# Antibody mutants against a DUF2147 domain-containing protein from Gilvibacter

Target sequence: MKRRSLLFTVLFLLTHVVLTAQNSGKGPDAVLGRYWTPTKNAKIEIYKEGAKYYGKTVWTERSGVDTLNPDPKKRNQSLLGLVFLTDFTYDDGKYVDGQIYDPQNGNIYSCKMWLEPDGDLKARGYIGISLFGRTEVFEKIEE

Starting antibody Fv, numbered sequentially along each chain: VH: QVQLVQSGAEVKKPGASVKVSCKAFGYYFFSVQIHWVRQAPGQGLEWVGWIILGSGEINYAQKFQGRVTMTRDTSISTAYMELSRLRSDDTAVYYCAREGFIPLALAIWGQGTMVTVSS VL: DIQMTQSPSSVSASVGDRVTIACRASESIIIGLNWYQQRPGKAPQLLIYAASNLQSGVPSRFSGSGSGTDFTLTINSLQPEDFATYYCQQAFSGRRTFGGGTKLEIK

Co-folded model of the target and the binder:
Amino acid sequence: MKRRSLLFTVLFLLTHVVLTAQNSGKGPDAVLGRYWTPTKNAKIEIYKEGAKYYGKTVWTERSGVDTLNPDPKKRNQSLLGLVFLTDFTYDDGKYVDGQIYDPQNGNIYSCKMWLEPDGDLKARGYIGISLFGRTEVFEKIEE
Amino acid sequence: QVQLVQSGAEVKKPGASVKVSCKAFGYYFFSVQIHWVRQAPGQGLEWVGWIILGSGEINYAQKFQGRVTMTRDTSISTAYMELSRLRSDDTAVYYCAREGFIPLALAIWGQGTMVTVSS
Amino acid sequence: DIQMTQSPSSVSASVGDRVTIACRASESIIIGLNWYQQRPGKAPQLLIYAASNLQSGVPSRFSGSGSGTDFTLTINSLQPEDFATYYCQQAFSGRRTFGGGTKLEIK
Repeated sequence: MKRRSLLFTVLFLLTHVVLTAQNSGKGPDAVLGRYWTPTKNAKIEIYKEGAKYYGKTVWTERSGVDTLNPDPKKRNQSLLGLVFLTDFTYDDGKYVDGQIYDPQNGNIYSCKMWLEPDGDLKARGYIGISLFGRTEVFEKIEE
Repeated sequence: QVQLVQSGAEVKKPGASVKVSCKAFGYYFFSVQIHWVRQAPGQGLEWVGWIILGSGEINYAQKFQGRVTMTRDTSISTAYMELSRLRSDDTAVYYCAREGFIPLALAIWGQGTMVTVSS
Repeated sequence: DIQMTQSPSSVSASVGDRVTIACRASESIIIGLNWYQQRPGKAPQLLIYAASNLQSGVPSRFSGSGSGTDFTLTINSLQPEDFATYYCQQAFSGRRTFGGGTKLEIK
């Protein structure tokens, strides 16, 4: 009885570790997790709802509100919890057809994202074609 | 909430240098790219250059190559523009302005710094 | 560097008028063109980005159009606060250039 219990526990631990490592580093869900904003004055979380990926602030260095939001009713809403990356679909190694909201000017842009080999997230916001755009780097927060 | 606050007015003699500062305040999620734009009295806007605060990457207008130096201090979120070998036609208001994430437009402007070059 | 030519250099108009300001690039900038308003004694303010997109908080009487080399800013139903100087700016290349400005004066 004791030998069977120990073997079962060791096998369970090995399979758990293997599954965790595979999920954290591969596939469309590798983007899930927390990142520093490029300015490092906030942290974001990339999460999934249904088949689409989103990003929200989960920590801000200072409190603030979304004063430039195009909807006047939202101008007193906190920058903490702001969903500013929306509706991304995974396609061939990238997250495409999404949007990025810039609270610093109140504008929404077309956006695509991808992971770098080091786990950092790049997001390119653009108007019309990707040439009229800018790429930002969100540094991965290791847990 | 986002603001750019510049250093105060300067009076300089021809041949001197001036260094203007621009401190970025407020919440911002994206990299900070600071542009410098000047305006002589009664004249139009003239782009001087830009610096990316994080990387220190610069780009200068051709007219100012060899006379302008842009630097930064990331610990206090401050950009600097130094203009050397000043002439009387360098008399202008010097603005810093912050590029928005997209479309690479100058969405936020500092209050301006008057630089007067006179004998 | 890409040269930006604005016309007219000044225009006189009355409240309620429609005003059109032109900006021409020396080479194609596709849609990489921005418009700014500067009131006397104030810093410039962004109006239009990427040729036709209205900056948040800017009244809908302002509009931009064009692509390639020829661009237009239109102000419909001019208001007293619109008497200012207007600048176009290309952001297609790494080195930006402004147009010469158009001063809009009350008639």

All structures and binding outcomes here are computed predictions, not laboratory measurements.

## Heavy phenylalanine 101 to tryptophan, light tyrosine 49 to phenylalanine

What comes of enlarging a CDR-H3 ring while removing a framework hydroxyl? The pair is predicted to be tolerated, without benefit, so the starting antibody remains the working design.

Heavy Trp101 keeps target Ile100, Gly125 and Glu136 and reaches Ala123, but gives up Asp102, Tyr109 and Arg134. Light Phe49 retains its packing without the hydrogen bond to target Asn107. New contacts from heavy Tyr27 may offset these losses.

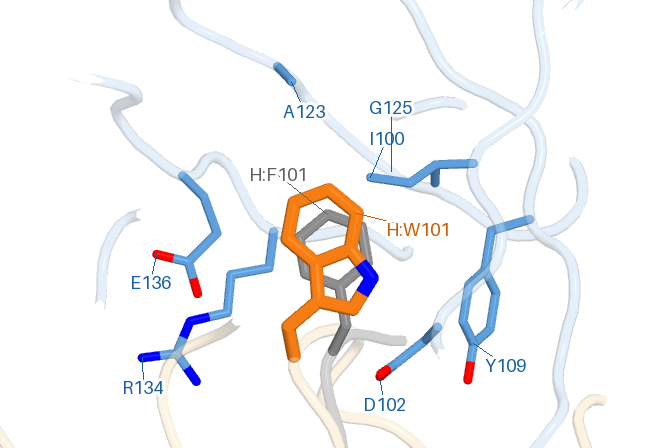
Heavy phenylalanine 101 (gray) to tryptophan (orange), with target residues including Ile100, Ala123 and Glu136 in blue. Here and below, any dashes link polar atoms that lie close in one sampled model; the description keeps to bonds found in a majority of the models.

## Heavy tyrosine 28 to alanine, heavy serine 31 to leucine

Can CDR-H1 exchange these hydroxyl-bearing side chains for aliphatic ones? The mutant comes out level in the prediction and is not kept.

Heavy Ala28 makes the same backbone hydrogen bonds to target Thr39 and Asn41 as tyrosine, suggesting that the ring is dispensable. Heavy Leu31 loses serine's bond to target Arg134 and its side-chain bond to Glu136, but still holds Glu136 through the backbone.

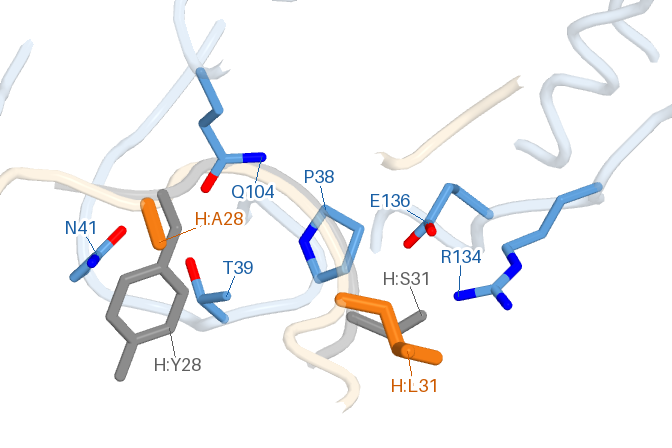
Heavy tyrosine 28 to alanine and serine 31 to leucine, with target Thr39, Asn41, Arg134 and Glu136.

## Light isoleucine 30 to valine

Does trimming this CDR-L1 isoleucine to valine matter? The prediction hardly moves, and isoleucine stays. Both side chains rest against target Phe132, so the extra carbon appears to add little.

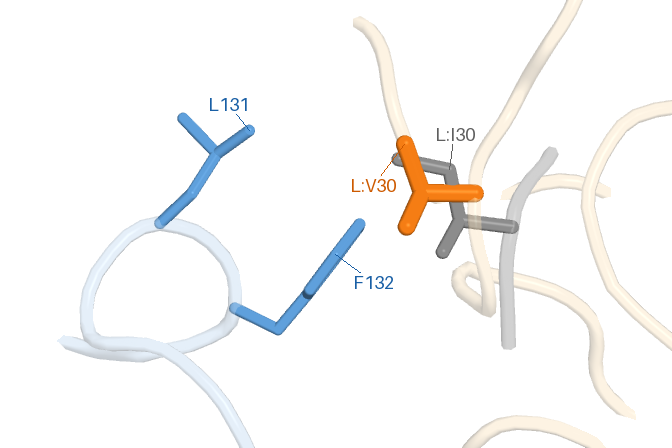
Light isoleucine 30 to valine, beside target Leu131 and Phe132.

## Heavy glycine 100 to glutamate

How does CDR-H3 fare with an acid in place of glycine? The mutation is computed to be favorable and enters the working design.

Glycine only grazes the target, whereas heavy Glu100 hydrogen-bonds to target Asn105. That bond may outweigh both the nearby negative charge of target Asp102 and the hydrogen bonds lost by heavy Phe101 and light Gln55.

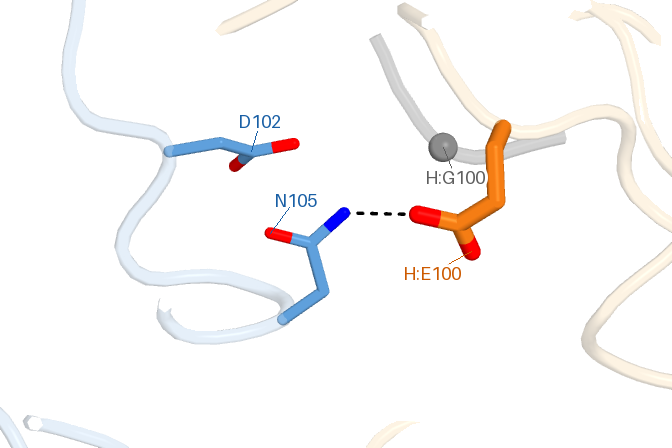
Heavy glycine 100 to glutamate, with target Asp102 and Asn105.

## Heavy arginine 98 to asparagine, heavy proline 103 to phenylalanine

What if CDR-H3 loses a positive charge and gains an aromatic ring? This mutant is inferior by the score and is set aside.

Heavy Asn98 loses arginine's faint contact with target Gln104, while heavy Phe103 packs more fully than proline against target Tyr109 and Ile127. These contacts do not explain the decline, and either mutation could be responsible.

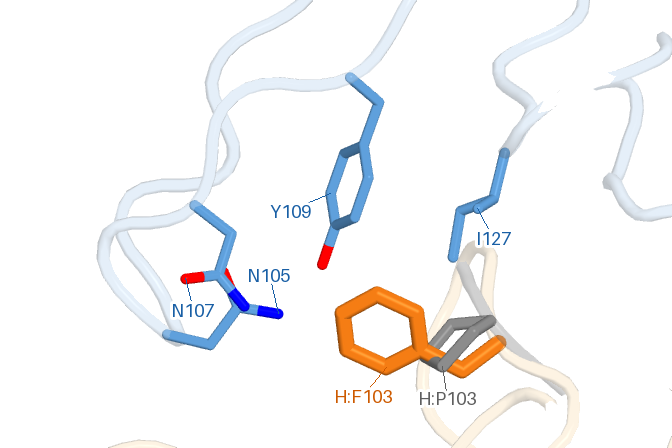
Heavy proline 103 to phenylalanine, near target Tyr109 and Ile127.

## Light glycine 32 to lysine

What does a long, charged lysine do in CDR-L1? It is predicted to be severely damaging, so glycine remains.

Glycine lies at the edge of target Phe132. Lysine finds no stable partner, and light Phe92 loses its own contact with that ring. The position may lack room for a long side chain, forcing the antibody to shift.

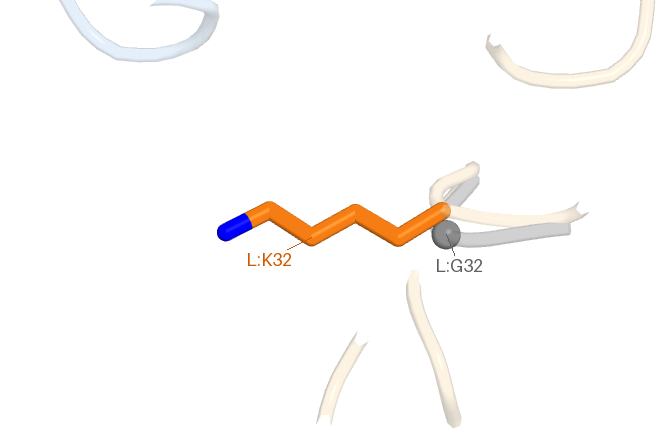
Light glycine 32 to lysine, with the old binder overlaid on the new pose and no target residue close enough to draw.

## Heavy tyrosine 27 to proline, light isoleucine 31 to tyrosine

Is a tyrosine lost from CDR-H1 worth one gained in CDR-L1? The pair comes out behind in the prediction and is dropped.

Heavy Tyr27 hydrogen-bonds to the backbone of target Asn41 and Glu61 and lies against Asn41, Thr60, Arg62 and Leu79. Proline merely brushes target Gln104. Light Tyr31 keeps target Phe132 and adds Ile129, although light Ile30 and Phe92 lose their packing. Removing the heavy tyrosine seems the likelier cost, but neither mutation is tested alone.

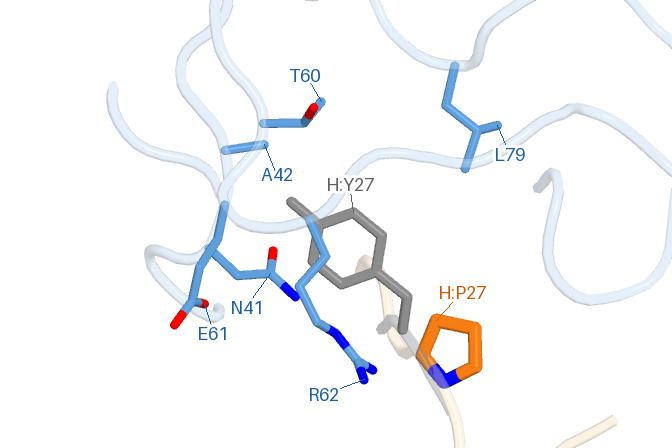
Heavy tyrosine 27 to proline, with target Asn41, Thr60, Glu61, Arg62 and Leu79.

## Heavy glycine 54 to asparagine

Does a small amide in CDR-H2 make a difference? Asparagine is predicted to be advantageous and is carried forward.

Glycine has no steady contact, and asparagine just reaches target Pro38. This may extend the edge of the interface, though so light a touch explains little.

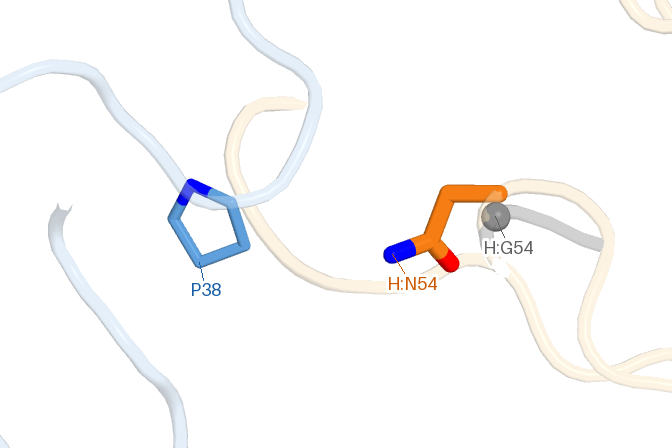
Heavy glycine 54 to asparagine, beside target Pro38.

## Heavy phenylalanine 30 to isoleucine

Can branched isoleucine stand in for this CDR-H1 ring? The exchange is computed to be unfavorable, and phenylalanine is retained.

Heavy Phe30 nestles among target Phe84, Ile100, Asp102 and Phe138, while isoleucine packs only against Glu136. This largely nonpolar patch probably needs the reach and flat face of a ring.

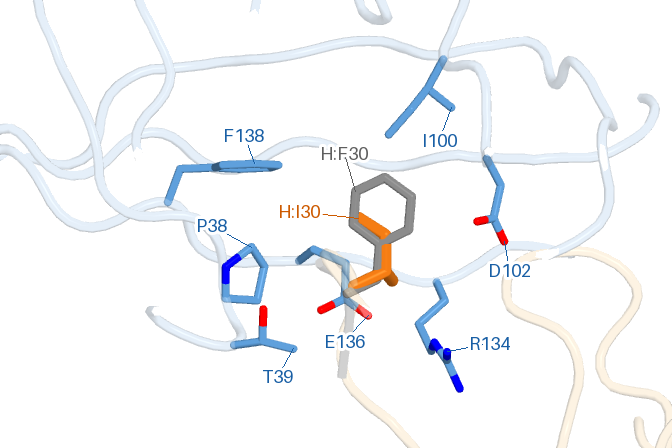
Heavy phenylalanine 30 to isoleucine, with target Ile100, Asp102, Glu136 and Phe138.

## Heavy isoleucine 102 to valine, heavy proline 103 to serine

What happens when these CDR-H3 neighbors both shrink? The mutant is superior by the score and becomes the working design.

Heavy Val102 preserves isoleucine's packing against target Tyr109, Gly125, Tyr126 and Ile127, while the backbone hydrogen bond to Tyr109 passes to heavy Phe101. Heavy Ser103 skims target Ile127, as proline does, and also Phe132. Light Ile30 and Ile31 gain packing, though CDR-H1 loses some contacts. Removing proline may let the loop settle differently, but the credit belongs to the pair.

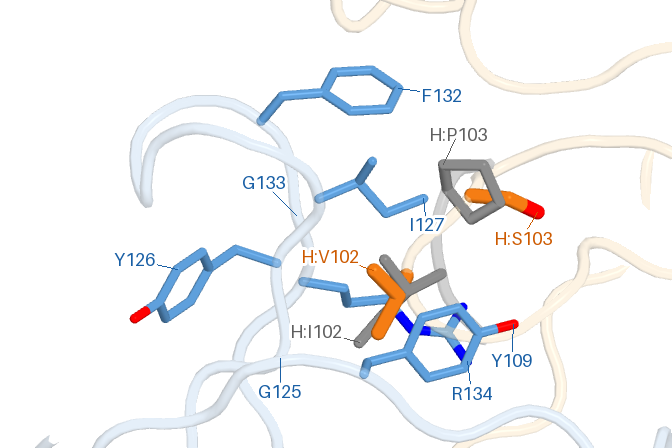
Heavy isoleucine 102 to valine and proline 103 to serine, with target Tyr109, Ile127 and Phe132.

## Heavy glutamate 100 to glutamine, light phenylalanine 92 to tyrosine

What follows from neutralizing this CDR-H3 acid and adding a hydroxyl in CDR-L3? Together the mutations are predicted to be neutral, and neither is adopted.

Heavy Gln100 avoids the like charge of target Asp102 but loses the hydrogen bond to Asn105, effects that may cancel. Either ring at light position 92 only grazes target Leu131.

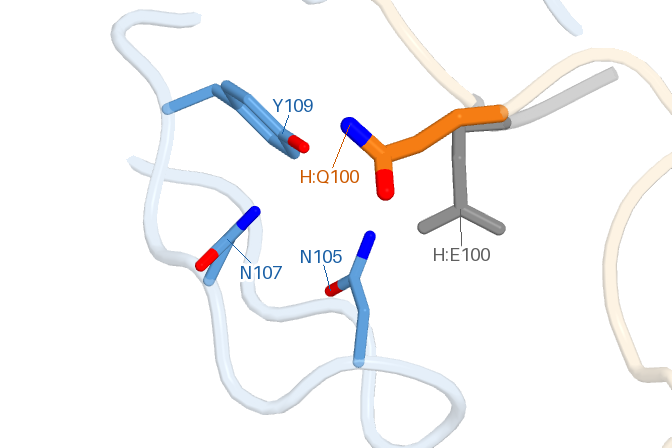
Heavy glutamate 100 to glutamine, near target Asn105, Asn107 and Tyr109.

## Heavy glutamate 100 to leucine, light isoleucine 31 to valine

How does a nonpolar replacement for that acid do alongside a shorter CDR-L1 residue? The combination is predicted to be damaging and is discarded.

Heavy Leu100 touches target Asn105 without glutamate's hydrogen bond. Light Val31 keeps target Phe132 but no longer reaches Ile127. Either loss could account for the result.

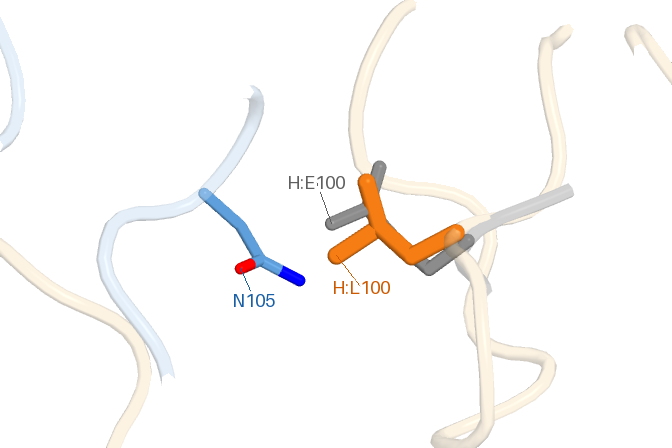
Heavy glutamate 100 to leucine, beside target Asn105.

## Light glycine 32 to glutamine

Does uncharged glutamine suit this CDR-L1 position? It falls behind glycine in the prediction, though less far than lysine, and is not kept.

Glutamine packs more closely than glycine against target Phe132. However, light Ile30 trades target Leu131 for Phe132, light Ile31 leaves target Ile127, and heavy Phe101 loses its bond to target Tyr109. Added bulk again seems to disturb the surrounding fit.

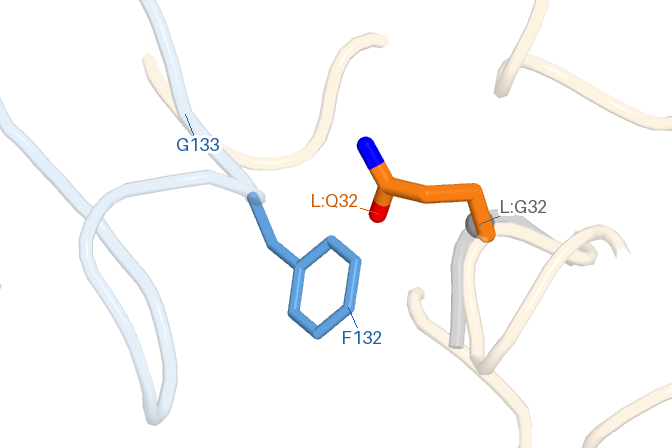
Light glycine 32 to glutamine, with target Phe132 and Gly133.

## Heavy glutamine 33 to tyrosine, light isoleucine 30 to tyrosine

What does a new tyrosine in each chain's first CDR bring? The mutant comes out ahead in the prediction, and both mutations join the working design.

Heavy Tyr33 lies against target Arg134, which glutamine scarcely reaches. Light Tyr30 keeps target Ile129 and Leu131, adds Phe132 and hydrogen-bonds to the Ile129 backbone. Heavy Gly26 and Tyr27 also regain contacts. Both rings plausibly help by covering more surface, but their shares are unknown.

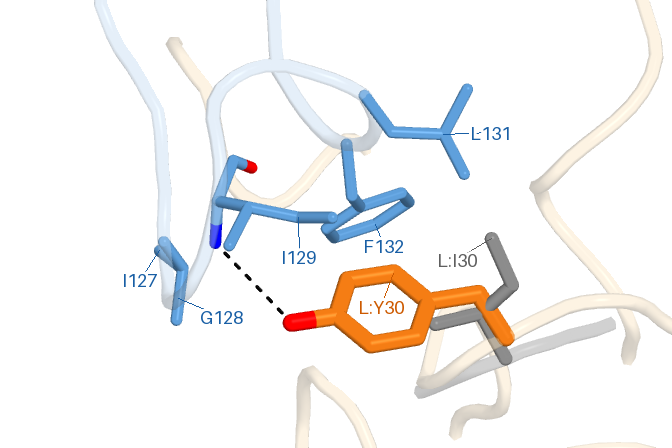
Light isoleucine 30 to tyrosine, with target Ile129, Leu131 and Phe132.

## Light tyrosine 49 to phenylalanine

Does this framework hydroxyl matter when removed on its own? Its loss is predicted to be tolerated, with no gain, so tyrosine stays. Both rings sit against target Ile127, and the hydroxyl makes no bond to the target in this working design.

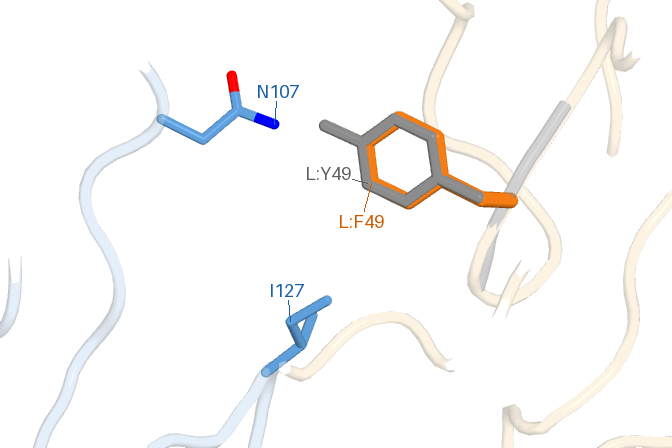
Light tyrosine 49 to phenylalanine, near target Asn107 and Ile127.

## The resulting design and the target's preferences

The best design overall is: VH: QVQLVQSGAEVKKPGASVKVSCKAFGYYFFSVYIHWVRQAPGQGLEWVGWIILNSGEINYAQKFQGRVTMTRDTSISTAYMELSRLRSDDTAVYYCAREEFVSLALAIWGQGTMVTVSS VL: DIQMTQSPSSVSASVGDRVTIACRASESIYIGLNWYQQRPGKAPQLLIYAASNLQSGVPSRFSGSGSGTDFTLTINSLQPEDFATYYCQQAFSGRRTFGGGTKLEIK

It carries heavy Tyr33, Asn54, Glu100, Val102 and Ser103, plus light Tyr30. It is far superior to the start by the score, and its interface is modelled with confidence.

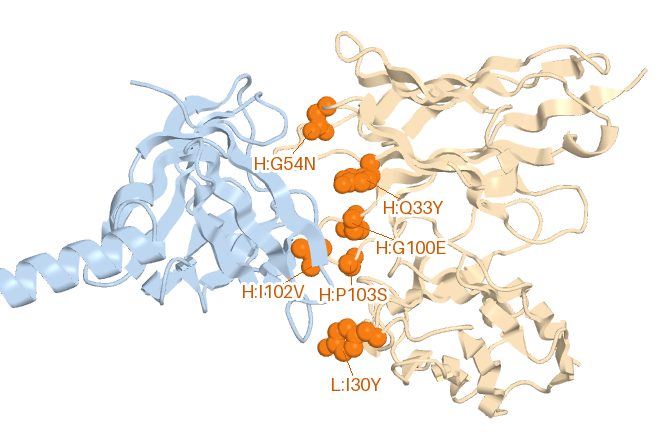
The final complex, with the target pale blue, the antibody pale orange and the mutated side chains as orange spheres.

The predictions favor an aromatic CDR-H1. Heavy Tyr27 lies against target Asn41 and Thr60 to Arg62, heavy Phe29 against target Ala42 and Pro103, and heavy Phe30 against target Phe84, Ile100 and Phe138. In CDR-H3, they favor a ring at 101, a compact hydrophobic residue at 102 paired with serine at 103, and probably a polar residue at 100. Heavy Glu99 forms a salt bridge with target Arg134, which heavy Tyr33 also covers, while heavy Asn54 bonds to the backbone of target Pro38 in the final model.

On the light chain, the predictions favor hydrophobic coverage of the target loop from Ile127 to Phe132, supplied by Tyr30, Ile31 and either tested ring at 49. They argue against long side chains at light position 32, against losing the ring at heavy position 30 and, less certainly, against proline at heavy position 27.